# Designing a minibinder against a Dermabacter FMN reductase-like protein

A tryptophan on one of the target's strands lies against a methionine of the starting binder. The target is an NADPH-dependent FMN reductase-like domain-containing protein from Dermabacter, possibly a single domain of it. The 88-residue binder pairs one strand with target strands on both sides and rests two helices against a target helix. All structures and binding effects here are computed, not measured.

Target: MSRALESLAKETTTFDVEFADLKDVNLPFLDELDHPRSGNYERPHTRAWAATVARADAIVWATPQYNGSFSAPLENAIDYLAAEWEGKPLGIIAWGYSNGGLDAARALTPVAASLRMDLVEPLLGYTSYGADLKDGSLTVSEEWKRNATTLLKGLEERAA

Starting binder: GKSSGNSLYPKMLLLARGNPDRLIAAYLVVVEAYEADPDSEEYKEILEDMLEDVEEYIEKAEKSDDEDKEEVIEKLEELKEKIEEALQ

Predicted complex (target, then binder):
Amino acid sequence: MSRALESLAKETTTFDVEFADLKDVNLPFLDELDHPRSGNYERPHTRAWAATVARADAIVWATPQYNGSFSAPLENAIDYLAAEWEGKPLGIIAWGYSNGGLDAARALTPVAASLRMDLVEPLLGYTSYGADLKDGSLTVSEEWKRNATTLLKGLEERAA
Amino acid sequence: GKSSGNSLYPKMLLLARGNPDRLIAAYLVVVEAYEADPDSEEYKEILEDMLEDVEEYIEKAEKSDDEDKEEVIEKLEELKEKIEEALQ
């Protein structure tokens, strides 16, 4: 996770901020038999993930861009649940080589719409060659900070 | 890629305003699932993690200036007791 966005959220909003790295959440490929819209979760890891998402009043999805799209672990984590997403304010940030990952961010907008999430703009991009994000030493521009602050305040305003 | 802030894996920020009702409802589902399957080591581990989370939320609520913090703390303490009873 970009520590810059987490830190900015703590500085500019009243949210209690929790960070979830999907590598650590470590969901297997979706293994539920029933569609998530049924709410009939059987697996312990699904119920734990549902509880984690349920406590949020607003969410940010943060993804690298691969092949013009968002990454498979994010798709998998989204696909596990349904009701837990619905109605929540959503921010999307992405990073990538050529266009700051904005193709991945845009690819998530129909997903957010299908889940009836309250998508808040702007979509955030960051041009990255990978190495500068590895150590948590990312230095972000003032323009990025302004756009991130706009997003975070929008999420705060929309959260009931 | 690597974990923990690494560029290779997606992340989420979970942003909360301090209303515990959704968390409580979700955690009680896990408590009930464990009570129906008490030999499950996986559910036991999940509940132990949830207990730690609830204790942290209580501490945060106690430090809060929110007008409803006493109601929030009371609800979280009730949840904590249910988790502790299930783990006994």

Each design is compared with the working design, the best so far. Residues belong to the binder unless identified as the target's.

## Ile46→Met

Can a flexible side chain replace a branched one? Ile46, in the second helix, packs against target Pro44 and Ala48.

Result: The substitution is predicted to weaken binding and is dropped. Methionine touches only target Ala48, and Val30 loses its contact with target Arg47. Compact isoleucine may seat the helices better.

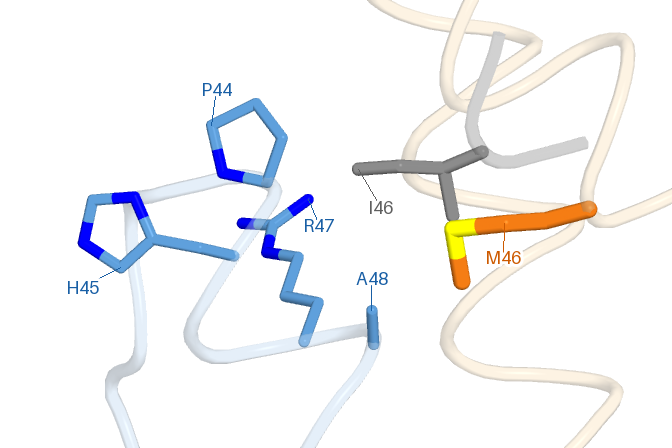
Ile46→Met near target Pro44 and Ala48, with the old side chain gray, the new one orange and target residues blue. Dashes in these pictures mark polar contacts in a single prediction; a bond that most other predictions lack is treated as absent in the text.

## Leu13→Ile

What does moving a branch point do? Leu13, in the strand, packs against target Leu5, Glu6, Phe19 and Val60, and pairs its backbone with the last.

Result: The modelled interaction gets stronger, and this becomes the working design. Isoleucine keeps all but the target Glu6 contact, while Ser7 and Leu8 gain contacts around target Gly130 to Lys134. Branching at the beta carbon favors strands, which may help.

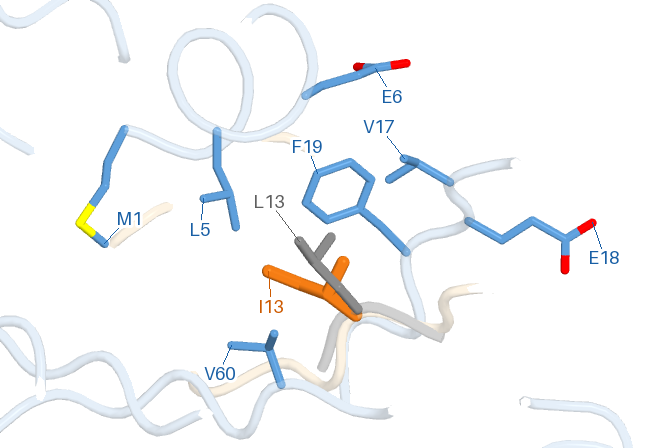
Leu13→Ile among target Leu5, Glu6, Phe19 and Val60.

## Lys11→His, Ile13→Pro, Leu14→Ile, Ala16→Ile

How does the strand respond to broader change? Lys11 forms a salt bridge with target Asp21 and a backbone hydrogen bond with target Ala62. Ile13, Leu14 and Ala16 pair with target Val60, Glu18 and Asp16, respectively.

Result: Predicted binding is about the same, so the working design stays. His11 loses both bonds, but Pro13 retains its contacts, Ile14 adds target Thr52 and Ile16 adds target Glu18. Gains and losses may cancel.

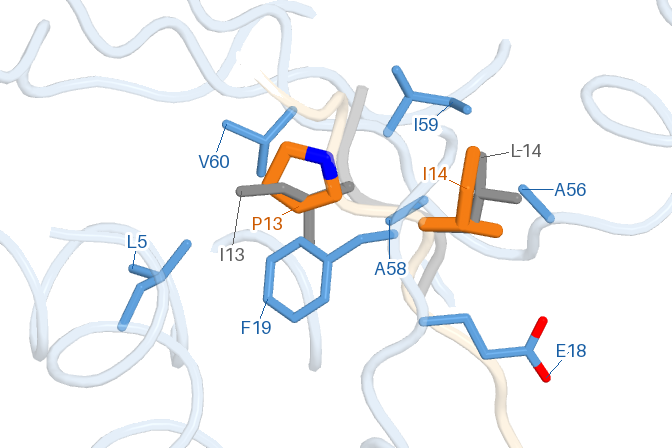
Leu14→Ile and Ile13→Pro beside target Glu18, Phe19, Ala56 and Val60.

## Ser3→Lys

Does a charge near the N-terminus matter? Ser3, in a loop, only grazes target Asp24.

Result: Modelled binding hardly changes, and the substitution is left out. Lysine merely brushes target Tyr129, suggesting that this position offers little grip.

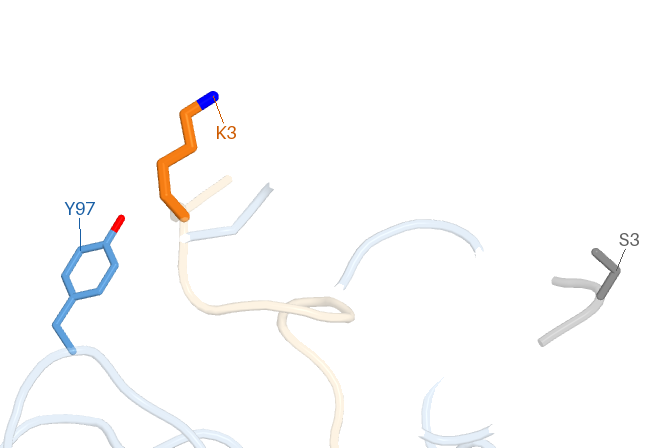
Ser3→Lys with target Tyr97, the old binder laid onto the new pose.

## Glu42→Ile

What happens when an acid becomes hydrophobic? Glu42, in the second helix, rests against target Pro44.

Result: This design is expected to be a much weaker binder and is discarded. Isoleucine still touches target Pro44, while Ser7 and Leu8 lose contacts far away. The local contacts do not explain so large a drop.

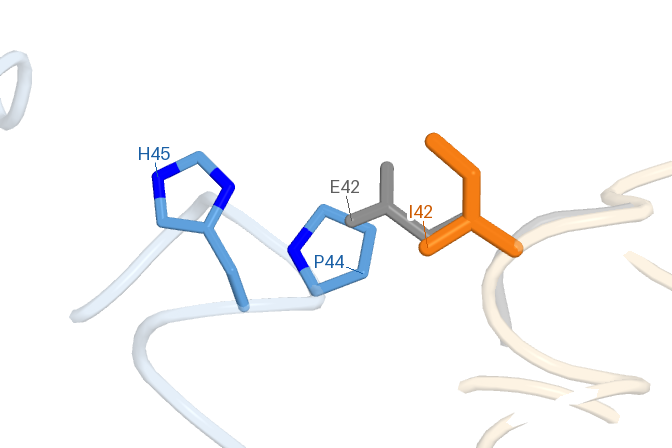
Glu42→Ile beside target Pro44 and His45.

## Lys2→Leu, Tyr9→Gly, Tyr43→Leu, Met50→Ile

What follows from replacing two tyrosines along with two peripheral residues? Tyr9, in the loop before the strand, packs against target Leu22, Lys23 and Pro73. Tyr43 contacts target Pro44 and hydrogen-bonds to target Arg47. Lys2 and Met50 have only glancing contacts.

Result: The design underperforms by a wide margin in silico and is set aside. Gly9 loses all the ring's packing, and Leu43 loses target Arg47. Both losses are plausible causes, though neither is isolated.

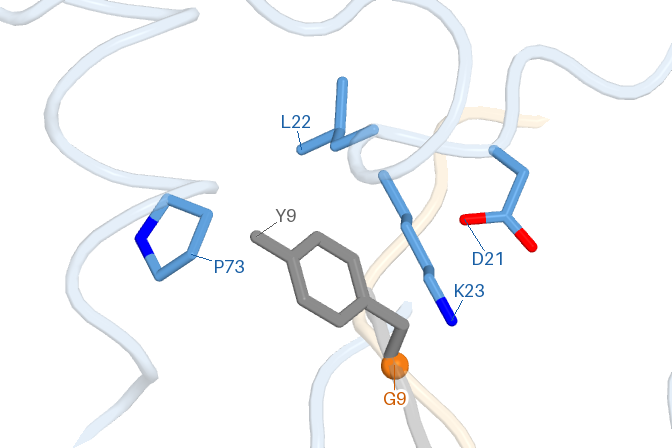
Tyr9→Gly near target Leu22, Lys23 and Pro73.

## Tyr9→Arg, Lys11→Ile

What if the positive charge sits two positions earlier? Tyr9 covers target Leu22, Lys23 and Pro73, while Lys11 bridges to target Asp21.

Result: The modelled interaction gets weaker, so neither substitution is kept. Arg9 touches only target Lys23, a like charge, and Ile11 cannot form the salt bridge. Since His11 also lost that bridge without a net penalty, position 9 is the likelier cause.

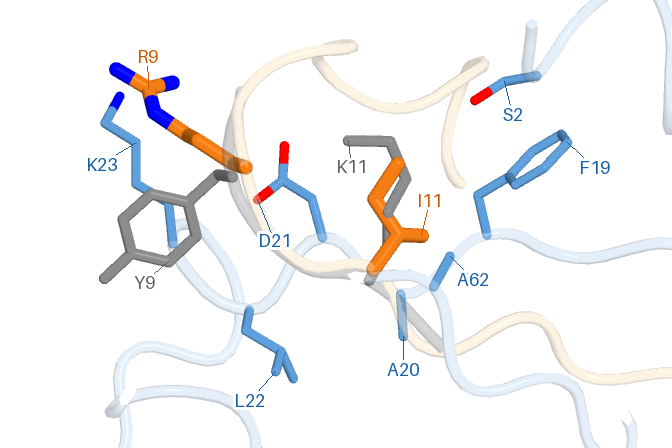
Lys11→Ile and Tyr9→Arg near target Phe19, Asp21 and Lys23.

## Leu15→Asn

Does a polar side chain suit this strand position? Leu15 packs against target Phe15, Val17 and Ala58.

Result: Asparagine is predicted to weaken binding, and leucine stays. Asn15 keeps the strand pairing and adds a hydrogen bond to the backbone of target Asp16, but packs only against target Phe15. That bond probably cannot repay the lost hydrophobic contact.

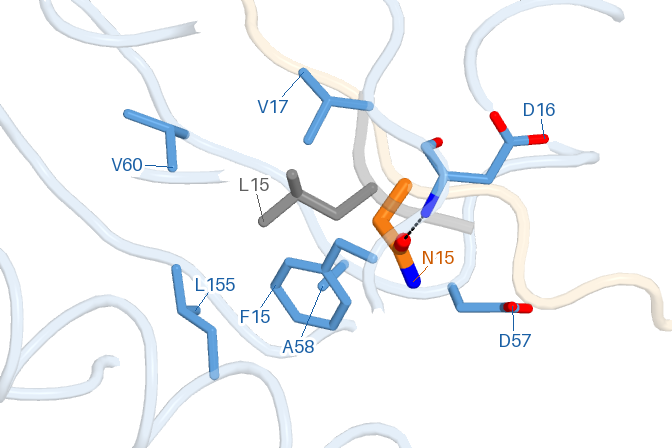
Leu15→Asn among target Phe15, Asp16, Val17 and Ala58.

## Arg22→Met, Ala26→Phe, Val30→Ala, Ile46→Val

How do the helices take a reshaped surface? In the first helix, Arg22 bridges to target Asp57 and bonds to the backbone of target Ala56, Ala26 meets target Ala51, and Val30 meets target Arg47. Ile46 contacts target Pro44 and Ala48.

Result: Binding is predicted to weaken sharply, and the design is dropped. Its placement on the target is too uncertain to read contacts. Crowding by Phe26 or loss of the arginine's bonds could contribute, but both are conjecture.

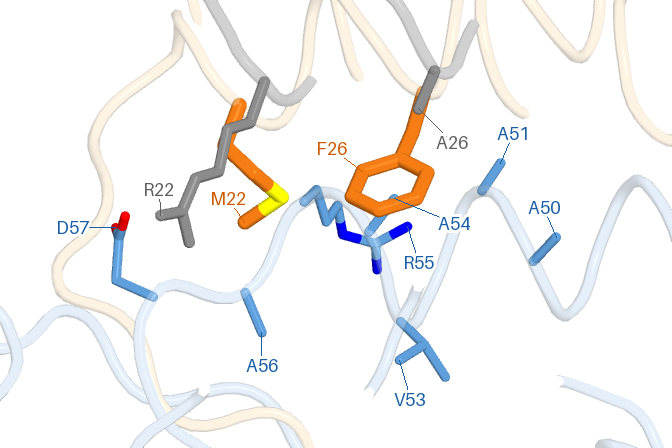
Arg22→Met and Ala26→Phe near target Ala51, Ala56 and Asp57, the variant laid onto the earlier design's pose.

## Leu14→Ile, Ala16→Lys, Met50→Tyr, Glu81→Lys

What comes of changing the strand and helices together? Leu14 packs against target Glu18 and Ala56, and Ala16 offers only backbone pairing with target Asp16. Met50 skims target Ala51, while Glu81, in the third helix, has no stable target contact.

Result: This combination outperforms the working design in silico and replaces it. Ile14 adds target Thr52 and Ile59. Lys16 forms salt bridges with target Asp16 and Glu18, despite lying near target Arg55. Tyr50 touches lightly, and Lys81 stays clear. Fuller packing and complementary charge may both help, but no substitution earns the credit alone.

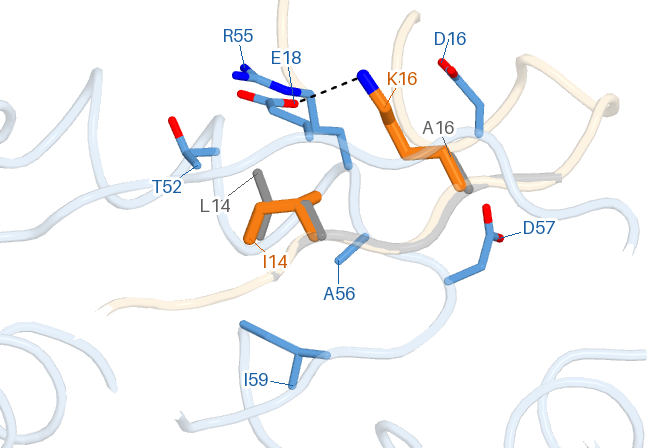
Leu14→Ile and Ala16→Lys near target Asp16, Glu18, Thr52 and Ile59.

## Leu8→Glu, Pro10→Glu, Leu15→Val, Lys60→Gln

How does a more negative binder fare? Leu8 brushes target Pro64 and Tyr66. Pro10 nestles among target Leu22, Thr63, Pro64, Pro73 and Leu74. Leu15 fills its hydrophobic patch, and Lys60 bridges to target Asp16.

Result: A weaker binder is expected, so the working design stands. Glu10 keeps only target Leu22 and Pro73, Val15 no longer reaches target Val17, and Gln60 loses the bridge. Placing charge in a largely nonpolar pocket may add to the cost of lost packing.

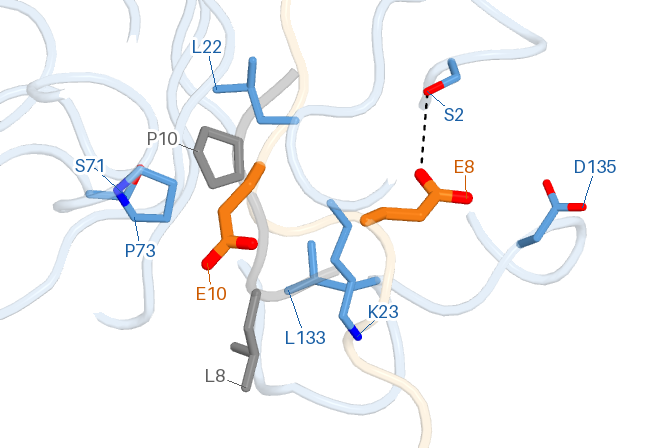
Pro10→Glu and Leu8→Glu near target Leu22, Pro73 and Leu133.

## Ser3→Lys, Val29→Pro

Can residues at the margins shift the outcome? Ser3 now has no lasting target contact, and Val29, in the first helix, just reaches target Arg47.

Result: The pair is predicted to strengthen binding and is carried forward. Both new residues touch the target only faintly. Elsewhere, Arg17 gains a hydrogen bond to target Thr14 and Arg22 one to the backbone of target Ala56, while Lys16 loses its bridge to target Asp16. The effect may be indirect. Ser3→Lys alone was neutral on an earlier background, which does not prove that proline is responsible.

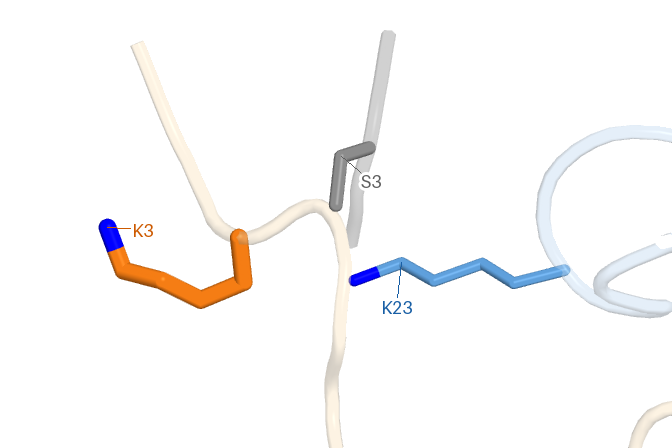
Ser3→Lys near target Lys23, the old binder laid onto the new pose.

## Leu8→Ala, Pro10→Ser, Tyr57→Ala, Lys60→Glu

What do smaller side chains and a charge reversal do? Leu8 sits lightly on the target, and Pro10 occupies its pocket. Tyr57 hydrogen-bonds to target Asp16, which also pairs with Lys60.

Result: The design performs about equally in silico and is not adopted. Ser10 trades packing for a hydrogen bond to target Ser71. Positions 57 and 60 let go of target Asp16, but Lys16 regains its bridge there, perhaps compensating.

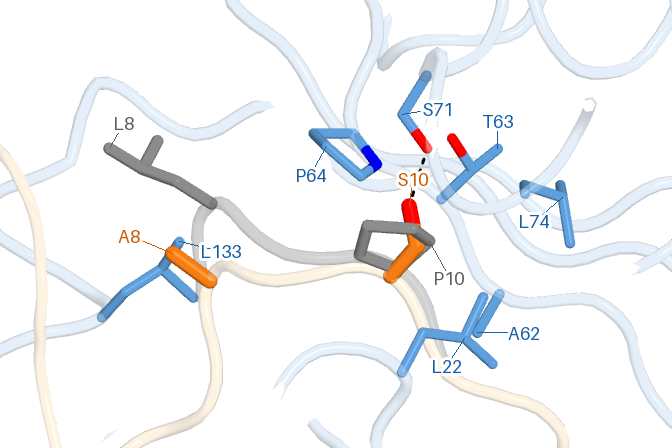
Pro10→Ser and Leu8→Ala near target Leu22, Pro64 and Ser71.

## Leu8→Phe, Met12→Leu

Are these hydrophobic residues interchangeable? Leu8 grazes target Pro64 and Tyr66. Met12 packs among target Trp49, Ile59, Trp61, Leu74 and Trp85.

Result: Expected binding is essentially unchanged, and the working design remains. Phe8 stays peripheral. Leu12 keeps all three tryptophans and exchanges target Leu74 for target Leu22, suggesting that the pocket accepts either side chain.

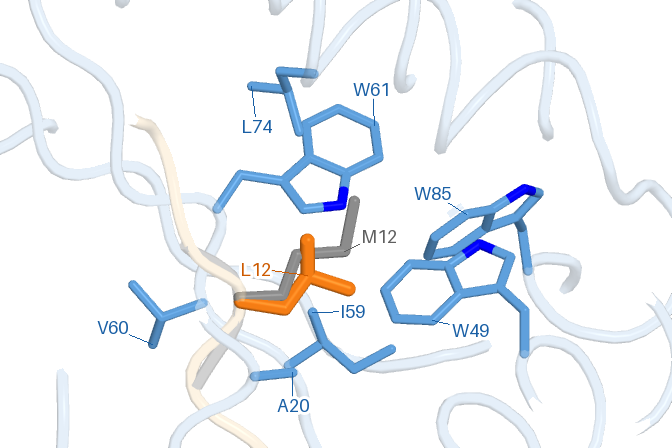
Met12→Leu among target Trp49, Trp61, Leu74 and Trp85.

## Tyr50→Trp, Asp53→His

How does the second helix handle new rings? Tyr50 rests on target Ala51, while Asp53 has no consistent target contact.

Result: The modelled interaction gets much weaker, and the pair is rejected. Trp50 adds target Ala48, His53 makes no steady contact, and Arg22 loses its bond to the backbone of target Ala56. These small changes leave the size of the drop unexplained.

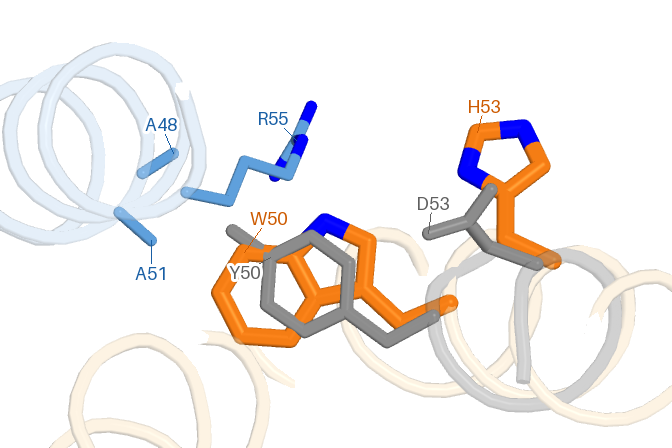
Tyr50→Trp and Asp53→His near target Ala48, Ala51 and Arg55.

## What this target wants from a binder

The best design carries Ser3→Lys, Leu13→Ile, Leu14→Ile, Ala16→Lys, Val29→Pro, Met50→Tyr and Glu81→Lys. It is expected to be a much stronger binder than the start, with a confidently modelled interface.

Final binder: GKKSGNSLYPKMIILKRGNPDRLIAAYLPVVEAYEADPDSEEYKEILEDYLEDVEEYIEKAEKSDDEDKEEVIEKLEELKKKIEEALQ

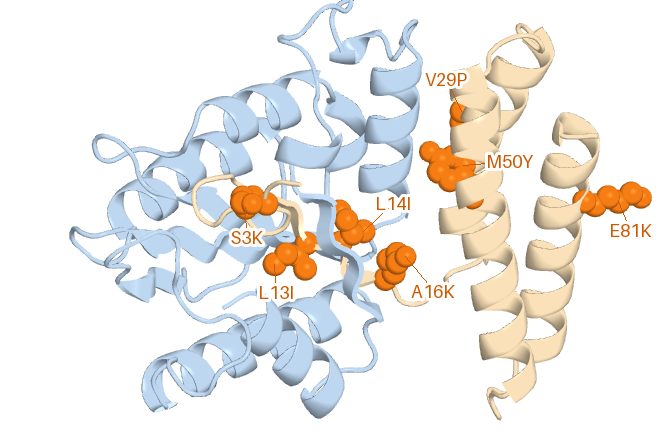
The final complex, with the target pale blue, the binder pale orange and side chains that differ from the start as orange spheres.

The predictions favor a strand that pairs its backbone on both sides and has a hydrophobic center: methionine or leucine at 12 among the target's tryptophans, isoleucine at 13 and 14, and leucine at 15. At its ends, they favor Tyr9 over target Leu22 and Pro73, a small uncharged residue at 10, and positive charge facing target Asp16 and Glu18. On the helices, they favor keeping Arg22 by target Asp57, small Ala26 against target Ala51, Tyr43 by target Arg47, and Glu42 and Ile46. Several of these preferences rest on grouped substitutions.

The clearest things to avoid, each tested alone, are asparagine at 15, isoleucine at 42 and methionine at 46. With less certainty, the predictions also argue against removing the ring at 9, putting an acid at 10, enlarging 26, or combining Trp50 with His53.